An arginine on the last helix of the target, an endonuclease domain-containing protein from Bacteroidia, stood between an acidic patch and a short hydrophobic stretch. The starting design, a 114-residue nanobody, lay across all three.

Target sequence: MKYSEIKARASELRKNQTPSEKLLWQNLRKHKLIGKKFLRQHPIVYESRGNEHFFFVPDFYCAQVKLAVELDGKIHEKTIERDTHRDSILNSMGIRIVRINNEELMDMDSVLKRIELALKQ

Starting nanobody: QVQLVESGGGLVQVGGSLRLSCVVSGSTLEYYRIGWYRQAPGKRREMVADILSKGRANYAGSVKGRFTISRDNAKKTSYLQMNNVKPEDTGVYYCRLDAYQTYWGQGTQVTVSS

A model of the two together, with the target as the first chain:
């Protein structure tokens, strides 16, 4: 995917927030969690081959500590291998990914503590 | 250095029971979802069960009513109680922790024999 297409895709995702994204964002926005700035739908290119780019668009990203937060529904079997490979590359770039299932947002205090602990790593 | 170590696998007869354990070191368990996945030869890894930080459990349809997942945060351990096992339950069972990143154990083999 070309870089301009990546930027357009990220802009589209920002406009079409899910209810779960909105709920977590209300707790992360404006540096609310231990003073850290989170970006929404910030694309990260993790591999390039010529003009082709492979990119990751986390729901939230804190550049200060290179922490991505992903909101997922139930984990699908066919994504486990792809996620493991992509995560390995991102981890080599210093980027960690916290994955939160949407149903876990019913206990927001635990979710925020989990993100806080990751930020402090 | 978070590590997950599964144990309790082995040979079990059809209709029998087996209890798997996953011990977590290098992290607390308290705030995190922990789960069990399995992989049969030639198949993709599939979810068996997971248990949320507050104790709510989810199960694959194929194991509902036969398997029970639990957690003991003080012991940093998750258990998978496998009852009334079937040949299709054969595979390598993996523990997965969703902490400040995703961690997998090395797996424990379960073989159901007739």
């Amino acid at each position: 995917m070309k870089y301009s297409e990546i930027k357009a895709r990220a802009s589209e995702l920002r406009k079409n927030q899910t209810p779960s994204e909105k709920l977590l964002w209300q707790n992360l926005r404006k540096h609310k969690l231990i003073g850290k700035k989170f970006l929404r739908q910030h694309p990260i290119v993790y591999e390039s081959r010529g003009n082709e780019h492979f990119f990751f668009v986390p729901d939230f990203y804190c550049a200060q500590v290179k922490l991505a937060v992903e909101l997922d529904g139930k984990i699908h079997e066919k994504t486990i291998e792809r996620d493991t490979h992509r995560d390995s590359i991102l981890n080599s770039m210093g980027i960690r990914i916290v994955r939160i299932n949407n149903e876990e947002l019913m206990d927001m205090d635990s979710v925020l503590k989990r993100i806080e602990l990751a930020l402090k790593q | 250095q978070v590590q997950l170590v599964e144990s309790g696998g082995g040979l079990v007869q059809v209709g029998g029971s087996l209890r798997l354990s996953c011990v977590v070191s290098g992290s607390t368990l308290e705030y995190y979802r922990i789960g069990w996945y399995r992989q049969a030869p030639g198949k993709r890894r599939e979810m068996v069960a997971d248990i949320l930080s507050k104790g709510r459990a989810n199960y694959a349809g194929s194991v509902k009513g036969r398997f029970t997942i639990s957690r003991d945060n003080a012991k940093k351990t998750s258990y998978l109680q496998m009852n009334n096992v079937k040949p299709e339950d054969t595979g390598v069972y993996y523990c997965r922790l969703d902490a400040y990143q995703t961690y997998w154990g090395q797996g424990t083999q379960v073989t159901v024999s007739s």

Numbering runs sequentially along each chain, without an antibody scheme. Nothing was measured: both the structures and the effects on binding were computed.

That arginine was target R114. The nanobody's CDR1 loop lay against its helix, CDR2 faced acidic target residues E103, E104 and D107, and CDR3 reached the helix's end. Each variant was made from the parent, meaning the best design up to that point.

## R33F and D98G

Binder R33, in CDR1, rested against target N101 and formed a salt bridge with target E104, while D98, in CDR3, grazed target R99 and R114. The R33F/D98G variant was predicted to perform far worse than the parent. It had no reliable pose, leaving the two effects unresolved.

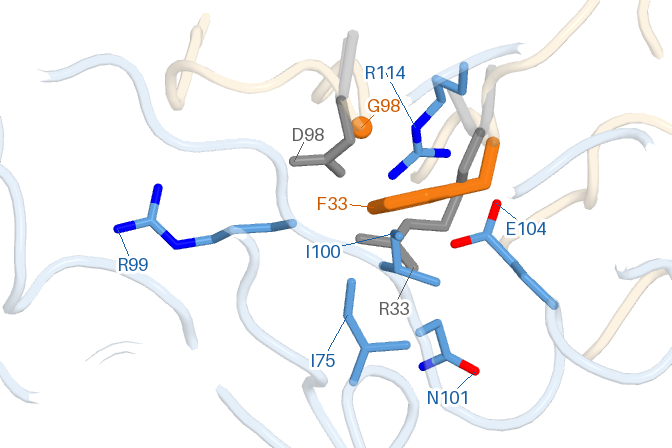
R33F and D98G near target E104 and R114, with old side chains gray, new ones orange and target residues blue. Throughout, dashed lines are the polar contacts of just the one model drawn; the discussion ignores those that don't recur across predictions.

## R33L

R33L alone replaced the arginine that paired with target E104 but also sat near the like-charged target R114. With this mutation, the nanobody was expected to bind far worse. No dependable pose emerged, suggesting that the salt bridge outweighed any repulsion.

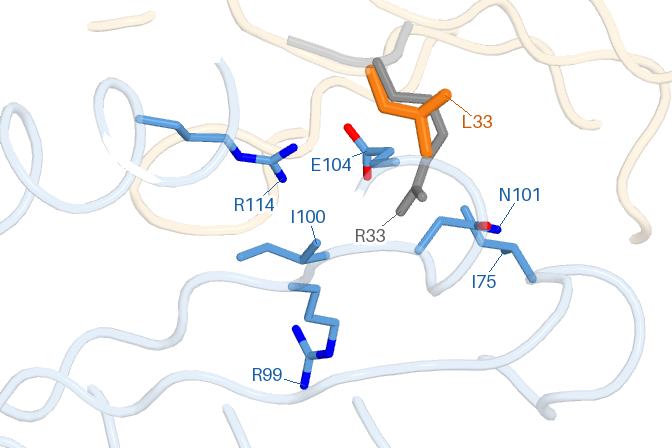
R33L beside target N101, E104 and R114.

## N58E and D98E

Binder N58, in CDR2, hydrogen-bonded to target E103, and D98 skimmed two target arginines. Making both glutamate seemed to strongly disfavor the modelled complex. E58 kept no steady contact, E98 remained marginal, and binder R33 switched from target E104 to D72. Repulsion from target E103 may have contributed.

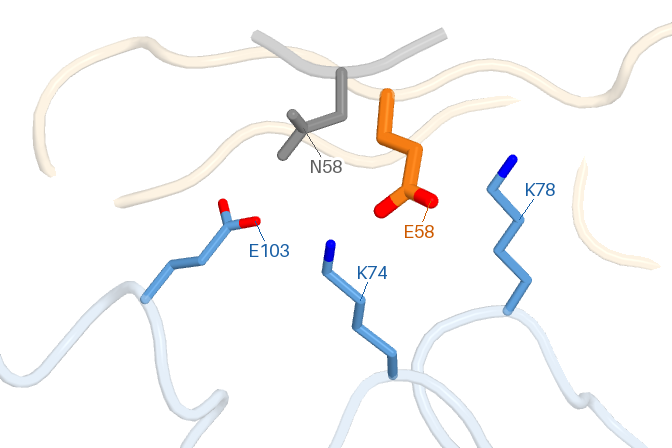
N58E near target K74, K78 and E103.

## N58G

N58G removed the amide that bonded to target E103. The predicted verdict was a greatly impaired binder. The variant could not be placed with confidence, perhaps because the bond was gone or because glycine loosened the backbone.

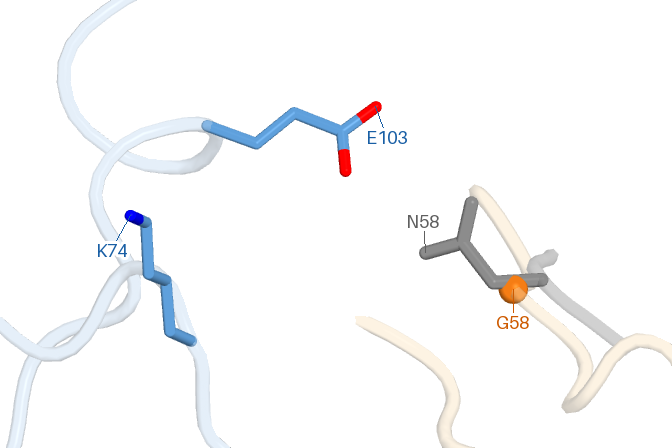
N58G beside target K74 and E103.

## D98Q and Y100E

D98Q neutralized the acid near target R99 and R114, and Y100E replaced a CDR3 ring lying on target A118 and Q121. For predicted binding, the pair was harmful. E100 kept the ring's partners and Q98 made only glancing contacts, but binder R33 lost its bridge to target E104, a possible cause.

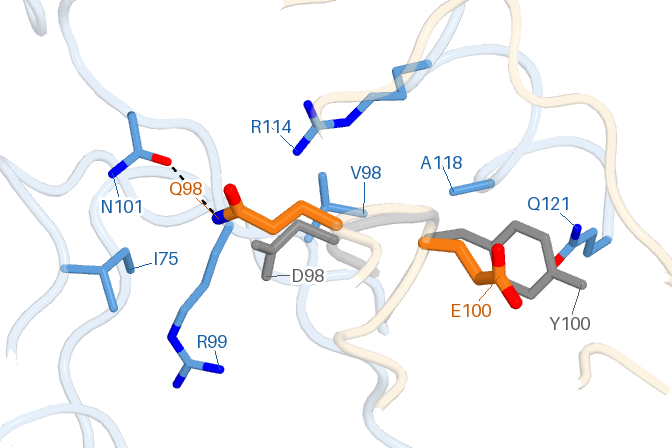
D98Q and Y100E among target R99, R114, A118 and Q121.

## Y100S and Q101M

Binder Y100 lay on target A118 and Q121, while its neighbor Q101 brushed target N91, R96 and I97. The Y100S/Q101M variant performed better in the prediction and became the parent.

S100 still met target A118 and hydrogen-bonded to target Q121, M101 settled against target N91 and R96, and binder Y31 gained a backbone hydrogen bond to target R114. A small hydroxyl and a flexible nonpolar chain probably fitted more closely, though neither could be credited alone.

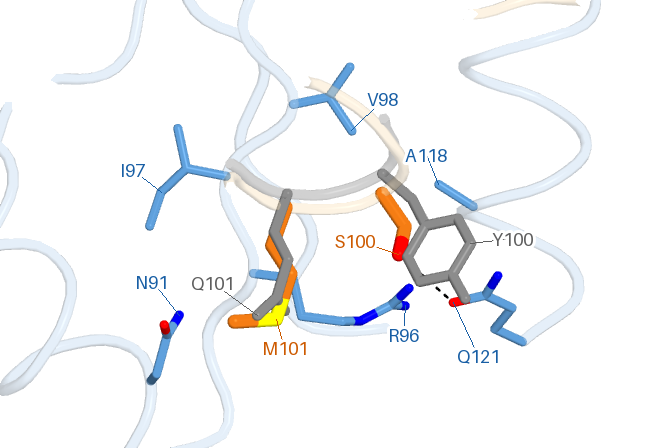
Y100S and Q101M with target N91, R96, A118 and Q121.

## Y31I and R33E

In CDR1, Y31 covered target K113 and L117, and R33 paired with target E104. With Y31I and R33E together, the nanobody was expected to bind far worse. There was no trustworthy pose. Facing an acid with another acid and removing a broad ring were both plausible costs.

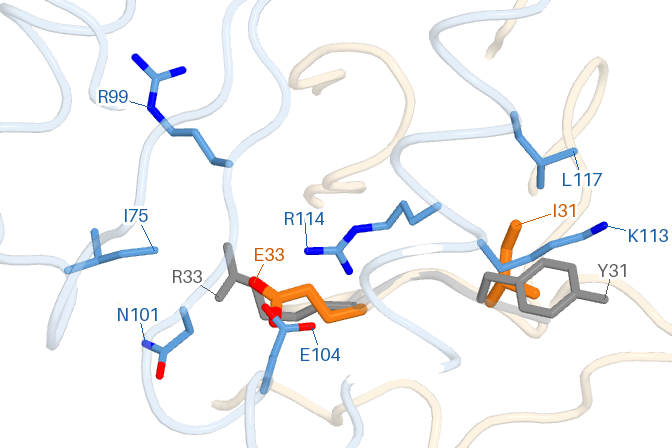
Y31I and R33E laid onto the parent's pose, near target E104, K113 and L117.

## R56H and M101W

Binder R56, in CDR2, formed a salt bridge with target E103, and M101 leaned on target N91 and R96. R56H with M101W appeared to strongly disfavor the computed complex. H56 offered a hydrogen bond instead, while W101 kept methionine's partners. Histidine is mostly neutral, so lost attraction may have mattered, as may tryptophan's bulk.

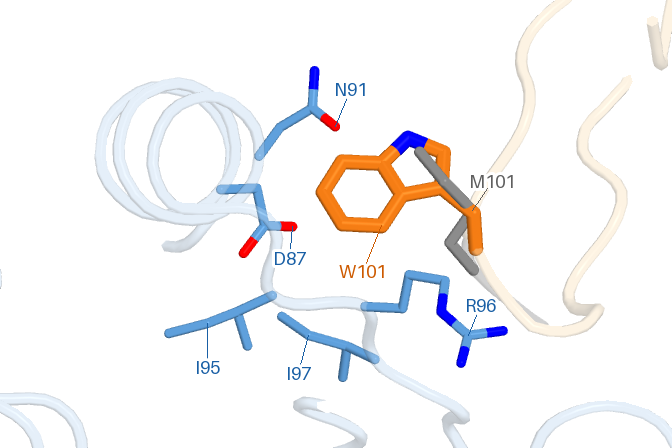
M101W beside target N91, R96 and I97.

## D98N

D98N turned the acid skimming target R99 and R114 into a similarly sized amide. The computed verdict was an impaired binder. N98 gained a backbone hydrogen bond to target R114, but binder R33 left target E104 for D72. That bridge had also vanished in the E98 and Q98 variants, suggesting that aspartate helped position R33.

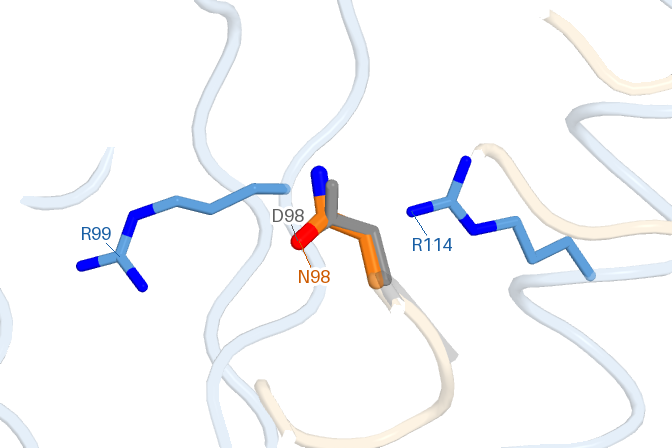
D98N with target R99 and R114.

## K54N and R56A

K54N and R56A removed the CDR2 charges that paired with target D107 and E103, respectively. For predicted binding, this was very harmful. N54 had no lasting contact, and A56 scarcely reached target E103. The acidic patch apparently needed long, positive partners.

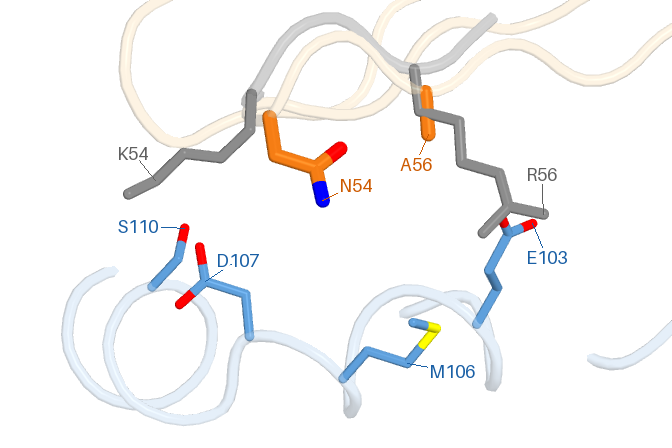
K54N and R56A facing target E103 and D107.

## L52I and S100Y

L52I altered a CDR2 leucine resting on target E103 and E104, while S100Y restored the ring beside target A118 and Q121. The variant was predicted to perform worse than the parent. I52 lost target E103, Y100 lacked serine's hydrogen bond, and binder M101 slipped off target N91. Either mutation could have been responsible.

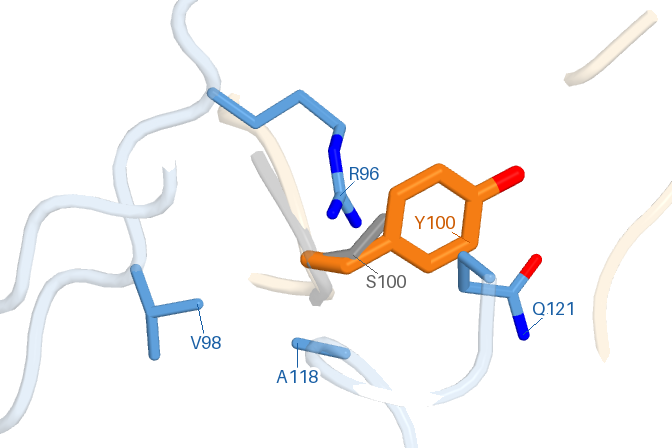
S100Y beside target A118 and Q121.

## Y32R

Binder Y32, in CDR1, lay against target R114. With Y32R, the nanobody was expected to bind far worse. R32 hardly met that arginine, and although binder D98 gained a salt bridge to it, S100 lost both its target partners. A long, like-charged chain may have displaced the neighboring loop.

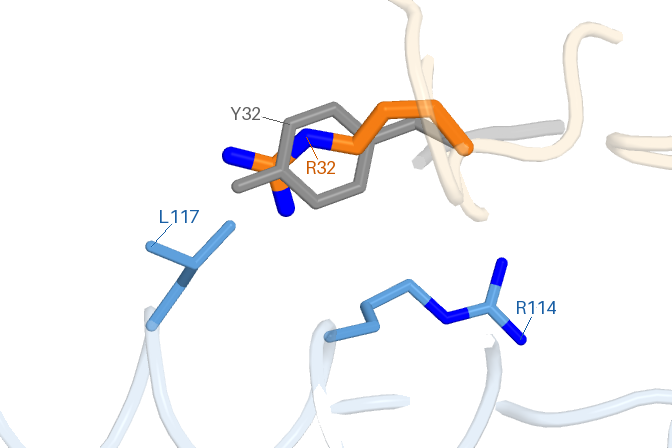
Y32R near target R114 and L117.

## R33K and N58R

R33K shortened the positive side chain at target N101 and E104, and N58R replaced the amide bonded to target E103. Together they seemed to disfavor the modelled complex. K33 touched target E104 and R58 touched target E103, but neither formed a salt bridge. Geometry probably mattered alongside charge.

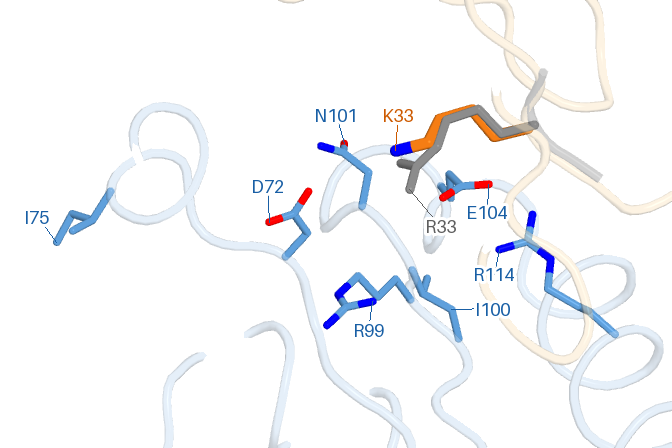
R33K among target N101, E104 and R114.

## K54N and M101T

K54N removed the charge paired with target D107, and M101T shortened the side chain on target N91 and R96. The predicted verdict was an impaired binder. T101 hydrogen-bonded to target N91 and the backbone of target I97, but N54 found no stable partner. The lost salt bridge may have outweighed those gains.

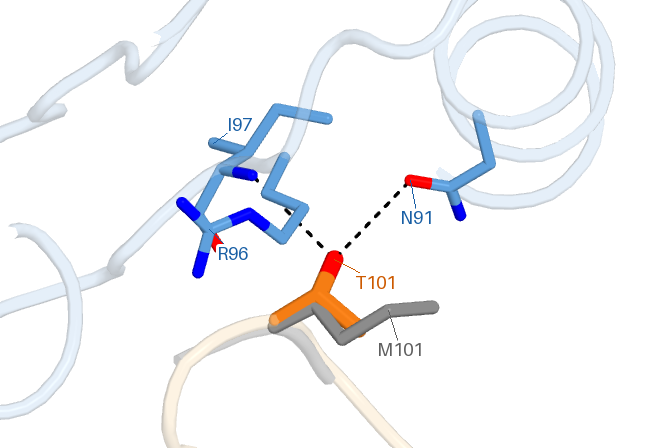
M101T with target N91, R96 and I97.

## Y31S

Y31S took away the ring covering target K113 and L117. For computed binding, it was very harmful. S31 only grazed target R114, and binder R33 and N58 lost their bonds to target E104 and E103. The ring likely steadied the wider interface.

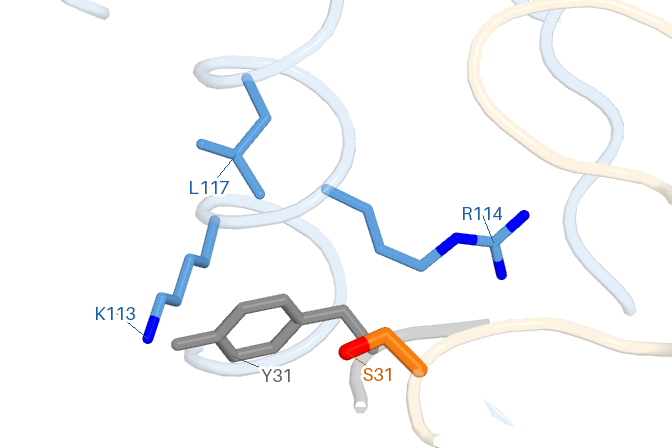
Y31S beside target K113, R114 and L117.

## Y32A

Y32A trimmed the tyrosine lying on target R114 to a methyl group. The variant was predicted to perform far better and became the parent. A32 made little contact itself, but binder Y31 now also pressed against target S110 and R114, while M101 lost target N91. Removing bulk probably let the neighboring ring settle, room that arginine would not have offered.

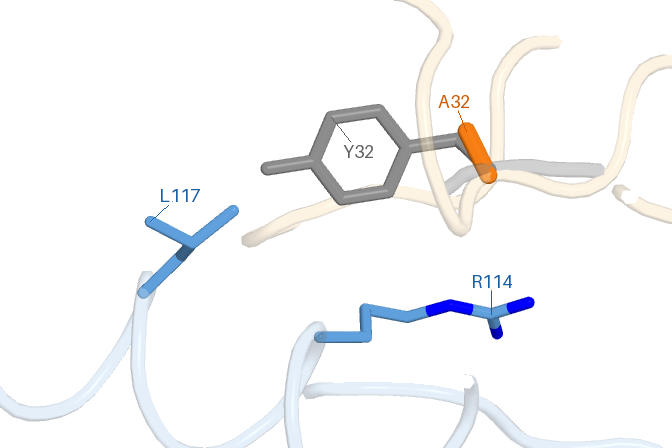
Y32A near target R114 and L117.

## Y31D and N58Q

Binder Y31 now spanned target S110, K113, R114 and L117, and N58 still bonded to target E103. With Y31D and N58Q, binding was expected to be far worse. D31 hydrogen-bonded to target S110 but no longer lay against target R114 or L117, and Q58 lost asparagine's bond. Both losses plausibly contributed.

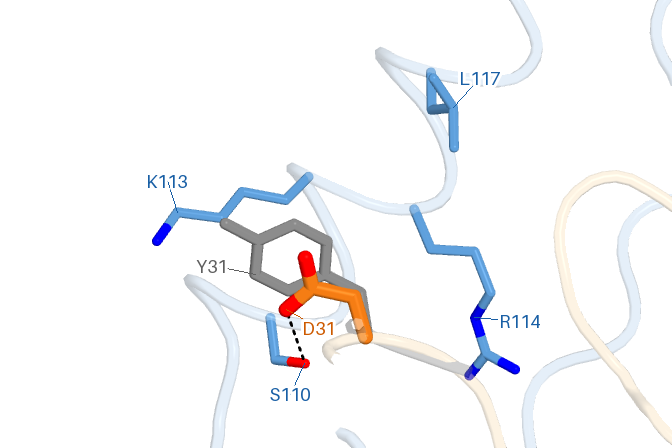
Y31D with target S110, K113, R114 and L117.

## L52I

L52I, now alone, moved the branch point of the side chain on target E103 and E104. It seemed to leave the modelled complex about as favorable, and was not kept. I52 retained both contacts. This pointed to S100Y as the likelier cost in the earlier pair, although the parents differed.

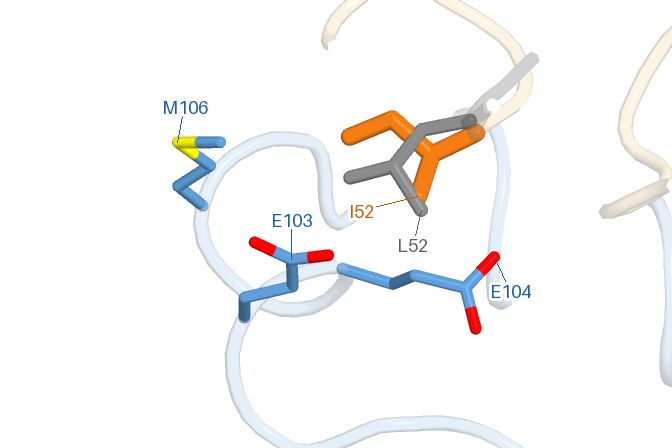
L52I beside target E103, E104 and M106.

## T28I

T28I made a CDR1 residue that just reached target L117 more hydrophobic. The predicted verdict was an equivalent binder, and the parent stayed. I28 rested more fully on that leucine, but the contact was perhaps too peripheral to matter.

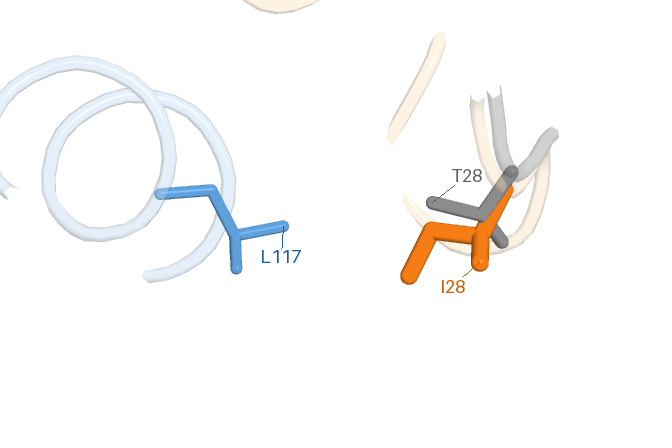
T28I next to target L117.

## The resulting design

The best design carried Y32A, Y100S and Q101M. Its modelled interface was confident, and it was predicted to bind far better than the start.

Final nanobody: QVQLVESGGGLVQVGGSLRLSCVVSGSTLEYARIGWYRQAPGKRREMVADILSKGRANYAGSVKGRFTISRDNAKKTSYLQMNNVKPEDTGVYYCRLDASMTYWGQGTQVTVSS

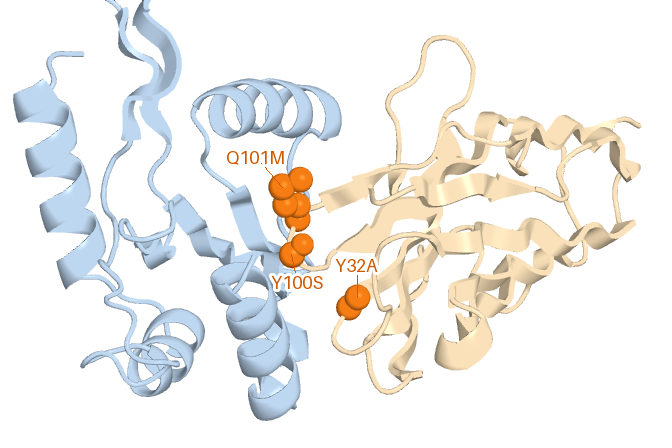
The final complex, with the target pale blue, the binder pale orange and side chains changed from the start as orange spheres.

## What the target wanted

Along the target's last helix, the predictions favored a broad tyrosine at binder position 31 beside a small alanine at 32. Across the acidic patch, they favored binder R33, K54 and R56, paired with target E104, D107 and E103, together with asparagine at 58 and either leucine or isoleucine at 52.

In CDR3, they favored aspartate at 98 despite its slight contact, and small, polar S100 combined with flexible M101. Framework residues Y37, R45 and W104 rested on target I80 but were never varied.

The predictions argued against shrinking binder residue 31, replacing R33, putting arginine at 32 or stripping CDR2 of its positive charges. New contacts offered little when established salt bridges were lost along the way.